The target was Immunity protein 50 from Chitinophaga.

Target sequence: MKIKDMITEIIRKYGHFSDALVLGFSFESNVYSSSGKGKIEVLINCMNSENDFEWEKVKLVFEEVMCFRLIENRNTSSVVVNAAMLNHDNGEIVFDFFPLMFNHKLVENPESDFVIRCKRLKYMVV

Starting nanobody, numbered sequentially along the chain: QVQLQESGGGLVQPGGSLRLSCAASGSDFSSYMMGWYRQDPGKGRELVALIVTVFDIYYAGSVKGRFTISRDNAKNTVYLEMSSLKPEDTAVYYCNARYKRGRPRTPKFWGQGTQVTVSS

All structures and effects described here were computed predictions, with nothing measured in a lab.

The first variant, F55L/Y58F, changed two aromatic residues in the binder's CDR2. Phe55 had packed against target Ala83, Met101 and Leu106 and made a backbone hydrogen bond to His16, while Tyr58 had rested on target Ser49 and Phe53. Predicted affinity fell, and the starting design remained the reference. The variant could not be placed reliably on the target, and neither mutation could be singled out as the cause.

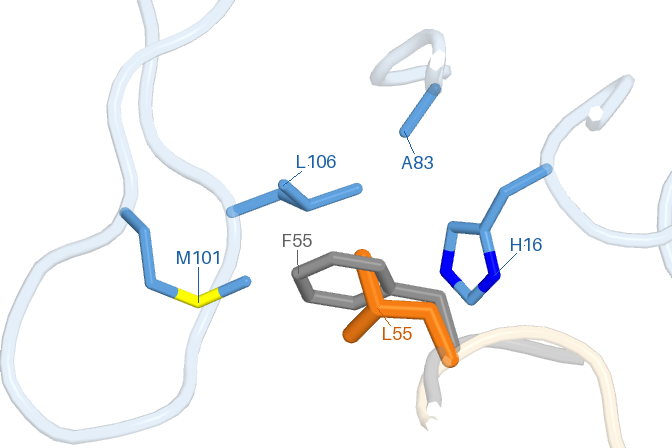
F55L, with the old side chain in gray, the new one in orange, and target His16, Ala83, Met101 and Leu106 in blue. The close-ups each come from a single predicted structure, whose polar contacts are dashed; some don't hold up in repeat predictions, and the text doesn't count them.

Y58K put a flexible, positively charged side chain in place of the ring lying against target Ser49 and Phe53. The mutation was computed to be unfavorable. No dependable binding geometry emerged, but the loop as it then stood may have relied on the ring's packing.

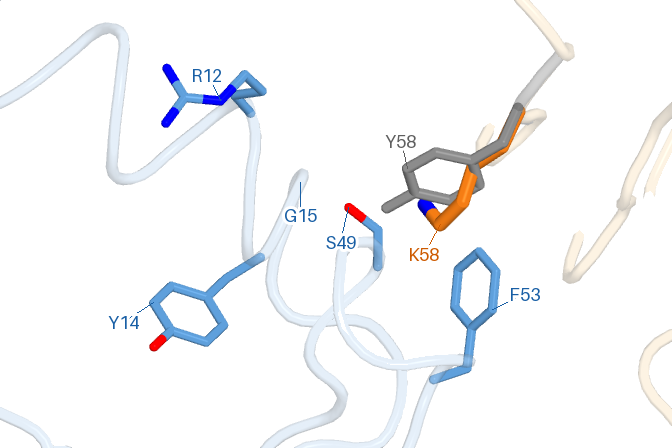
Y58K laid onto the reference pose, near target Tyr14, Gly15, Ser49 and Phe53.

D56E lengthened a CDR2 aspartate that had packed against target Gly15, His16 and Ser18, hydrogen bonding to the backbone and side chains of the last two. The predicted effect was negative. The new contacts were uncertain, though an extra methylene could have pushed the carboxylate out of register with its partners.

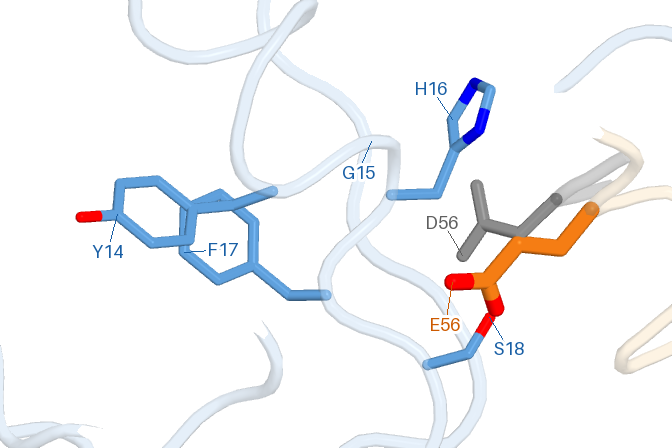
D56E superimposed on the reference pose, beside target Gly15, His16 and Ser18.

F55Y added a hydroxyl to the binder ring that sat against target Ala83, Met101 and Leu106. Predicted affinity rose, and this variant became the reference. Tyr55 kept that packing and the backbone hydrogen bond to target His16, and also reached Asn82. Tyrosine probably suited a hydrophobic patch with a polar rim.

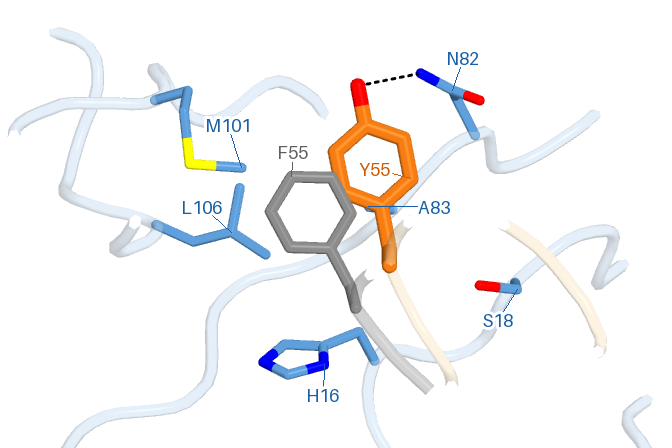
F55Y among target His16, Asn82, Ala83, Met101 and Leu106.

In CDR3, P104K replaced a proline that had only grazed target Glu54. Predicted affinity was essentially unchanged, and the mutation was not kept. The lysine also made only glancing contact with Glu54, so the nearby opposite charges did not yield a salt bridge.

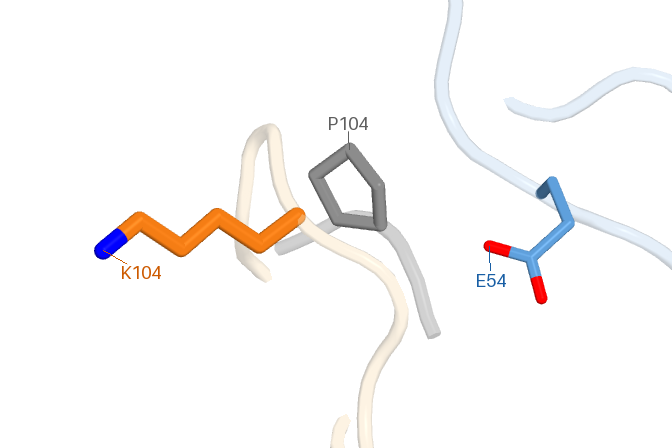
P104K beside target Glu54.

R105S shortened the neighboring CDR3 residue, which had formed a backbone hydrogen bond with target Glu54. The computed effect was neutral, leaving the reference as it was. Ser105 merely brushed Glu54, and binder Val52 lost its contact with target Met47, suggesting that neither interaction contributed much.

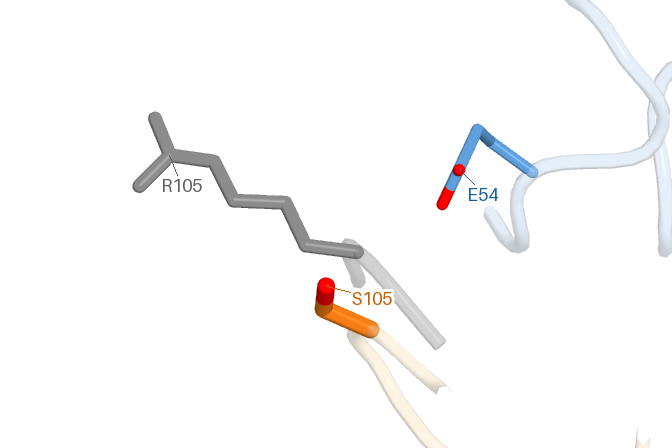
R105S next to target Glu54.

R103K exchanged one basic residue for another at a CDR3 position with no persistent target contact. Predicted affinity held about level, and Arg103 stayed. The lysine skimmed target Trp55, as might be expected at the edge of the interface.

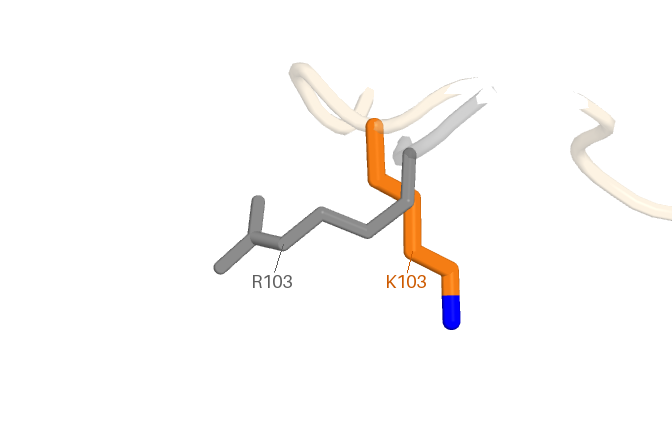
R103K, with no target residue close enough to be drawn.

Y58D placed a short acidic side chain where the binder's tyrosine had covered target Ser49 and Phe53. It was expected to hurt greatly and was dropped. The modelled complex was too uncertain to assign contacts. Aspartate offers little nonpolar surface to a phenyl ring, and its charge may have been unwelcome near target Glu50 and Asp52.

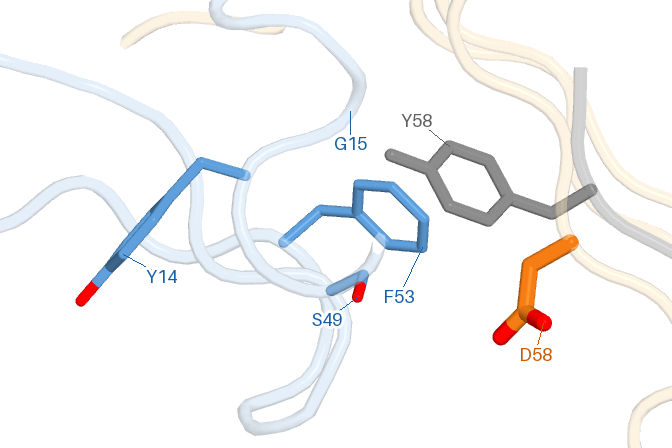
Y58D with target Tyr14, Gly15, Ser49 and Phe53.

D56R reversed the charge of the binder residue that was hydrogen bonded to target His16 and Ser18. Predicted affinity was lower than for the reference, and the binder had no well-defined placement. Arginine presumably gave up the aspartate's hydrogen bonds without supplying useful packing in return.

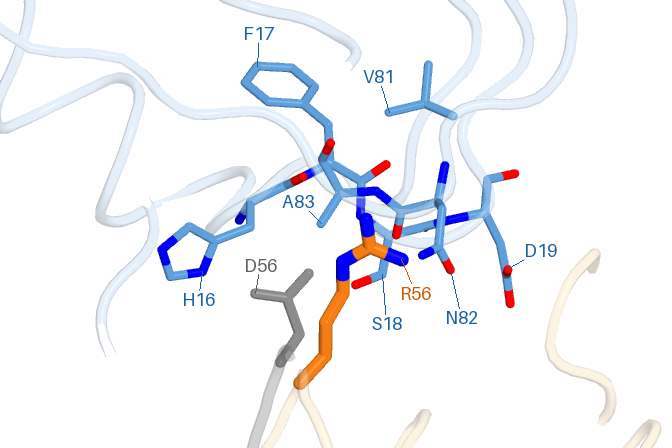
D56R overlaid on the reference pose, near target His16, Ser18, Asp19 and Asn82.

K100R altered the CDR3 lysine that had formed a salt bridge with target Asp19. This was computed to be favorable and joined F55Y in the reference. Arg100 made the same salt bridge, so the contacts alone did not explain the gain. Its broad guanidinium group may have met the carboxylate with better geometry.

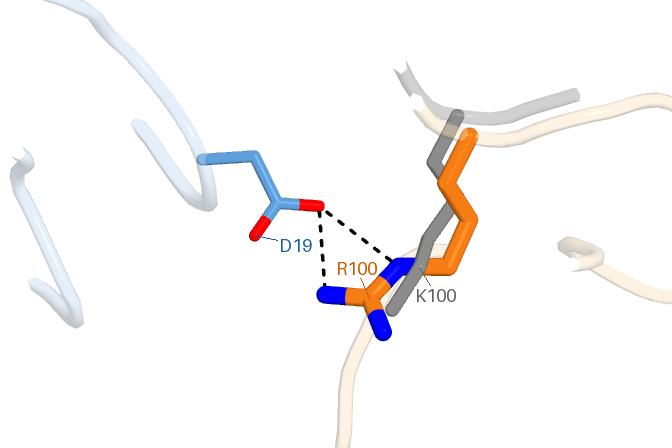
K100R alongside target Asp19.

L50V/D56F combined two CDR2 mutations. Leu50 had leaned on target Phe53, and Asp56 had held its hydrogen bonds to target His16 and Ser18. The predicted effect was positive, and both mutations were carried forward. Val50 still touched Phe53, while Phe56 spread over target Tyr14, Gly15, Ser18, Met47, Ser49 and Phe53. Binder Met33 lost contact with target Met47, as did binder Tyr58 with target Ser49. Broad aromatic packing plausibly outweighed the lost hydrogen bonds, although the two mutations were not tested separately.

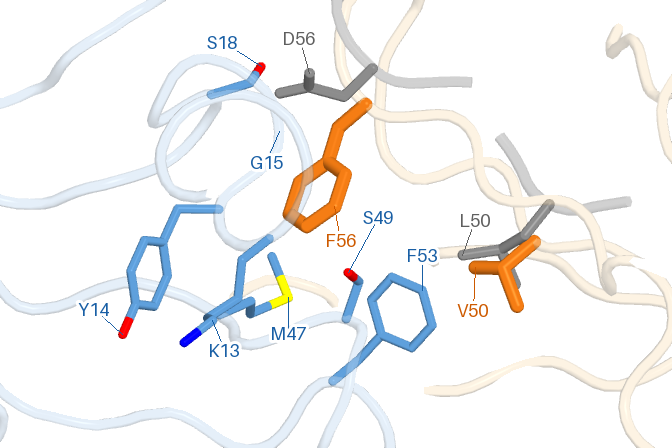
L50V/D56F amid target Tyr14, Gly15, Ser18, Met47, Ser49 and Phe53.

Y58K was then made in this new background, where binder Tyr58 touched only target Phe53. Predicted affinity was higher, and the variant took over as the reference. Lys58 lay against target Ser49 and Phe53 and hydrogen bonded to the Ser49 backbone. The same mutation had been computed to be unfavorable in the starting design, so its value depended on the intervening changes. Perhaps Phe56 now supplied the aromatic packing, freeing position 58 for a side chain with a nonpolar stem and a hydrogen-bonding tip.

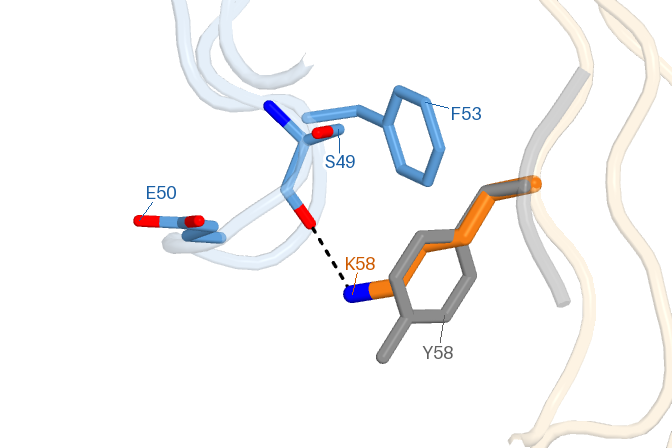
Y58K with target Ser49, Glu50 and Phe53.

K58F/K108W turned two binder lysines into aromatic residues. Lys58 had contacted target Ser49 and Phe53, and Lys108 in CDR3 had formed a salt bridge with target Asp52. Predicted affinity fell sharply, so both lysines were retained. Phe58 touched only Phe53, and Trp108 hardly reached Asp52. The loss of the Ser49 hydrogen bond, the salt bridge or both could have been responsible.

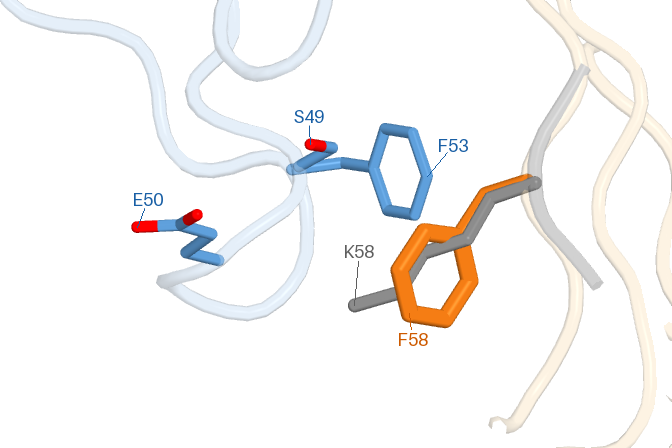
K58F near target Ser49, Glu50 and Phe53.

F56L/P104R replaced the binder ring spanning target Tyr14, Gly15, Met47, Ser49 and Phe53, along with the proline that grazed target Glu54. The pair was computed to be strongly unfavorable and was discarded. Leu56 reached only Met47 and Phe53, while Arg104 made a backbone hydrogen bond to Glu54. Binder Tyr55 gained packing against target His16 and Ser18, but Lys58 stopped packing against target Ser49, and Lys108 lost its salt bridge to target Asp52. Leucine may have been too small for this surface, though an effect of Arg104 on CDR3 could not be excluded.

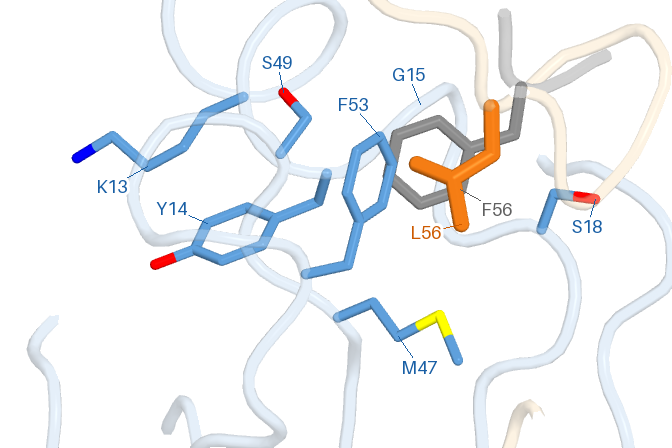
F56L among target Tyr14, Gly15, Met47, Ser49 and Phe53.

F56Y/Y99R added a hydroxyl to that same ring and changed a CDR3 tyrosine that had no lasting contact with the target. Predicted affinity scarcely moved, and neither mutation was adopted. Tyr56 preserved the ring's packing, touched target Ser18 and hydrogen bonded to the backbones of target Lys13, Met47 and Ser49, while Arg99 found no steady partner. The new bonds may only have repaid the cost of taking the hydroxyl out of water, or the two mutations may have offset each other.

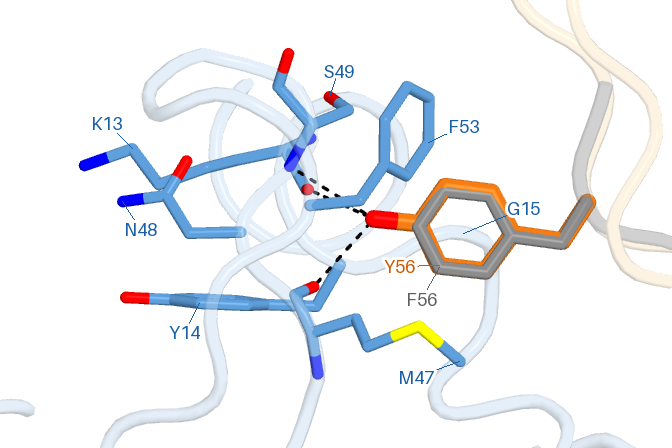
F56Y with target Lys13, Tyr14, Gly15, Met47, Ser49 and Phe53.

K108R kept the positive charge on the binder residue paired with target Asp52. It was expected to make little difference, and the reference stood. Arg108 formed the same salt bridge, suggesting that either basic side chain could serve there.

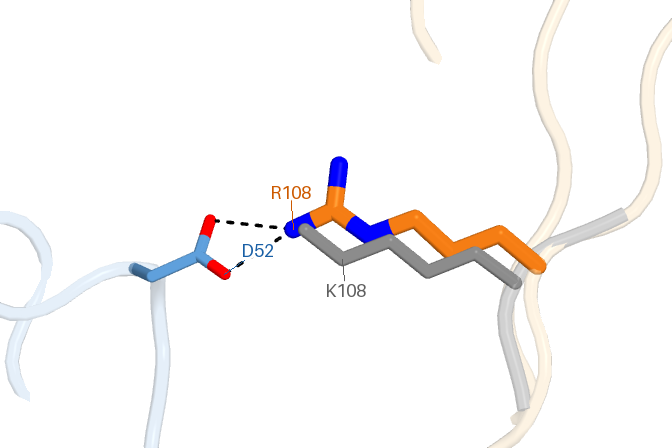
K108R beside target Asp52.

The best design overall was L50V/F55Y/D56F/Y58K/K100R, with a confidently modelled interface and a predicted affinity far higher than that of the starting nanobody.

Final sequence: QVQLQESGGGLVQPGGSLRLSCAASGSDFSSYMMGWYRQDPGKGRELVAVIVTVYFIKYAGSVKGRFTISRDNAKNTVYLEMSSLKPEDTAVYYCNARYRRGRPRTPKFWGQGTQVTVSS

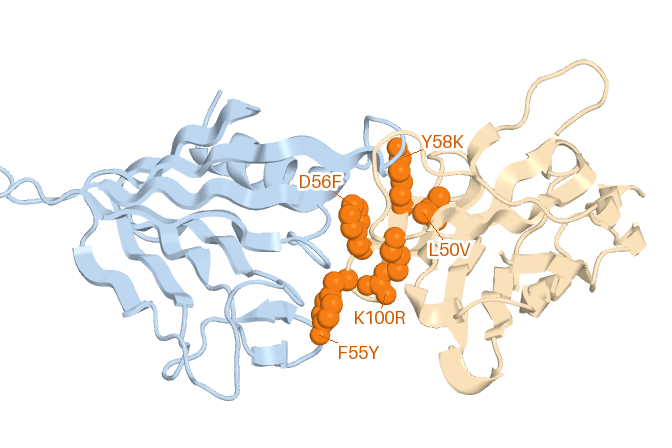
The whole final complex, with the target in pale blue, the binder in pale orange and the side chains that differ from the start as orange spheres.

Taken together, the predictions favored a binder with aromatic packing in CDR2 and positive charge in CDR3. In CDR2, they preferred tyrosine at position 55, against target Asn82, Ala83, Met101 and Leu106, and an aromatic ring at 56, across target Tyr14, Gly15, Met47, Ser49 and Phe53. Binder Met33, Val50 and Val52 added nonpolar contacts around target Phe53, and binder Thr53 hydrogen bonded to target Ser18. Lysine at 58, reaching the target's Ser49 backbone, was favored only in the remodelled loop.

In CDR3, the favored arrangement paired binder Arg98 and a basic residue at 108 with target Asp52, and binder Arg100 and Arg101 with target Asp19, with arginine preferred over lysine at 100. Single mutations at binder positions 103 to 105 had little predicted effect. The predictions argued against aspartate at 58 and against glutamate or arginine at 56. Less certainly, because these appeared only in paired mutations, they also argued against leucine at 55 or 56, phenylalanine at 58 and tryptophan at 108.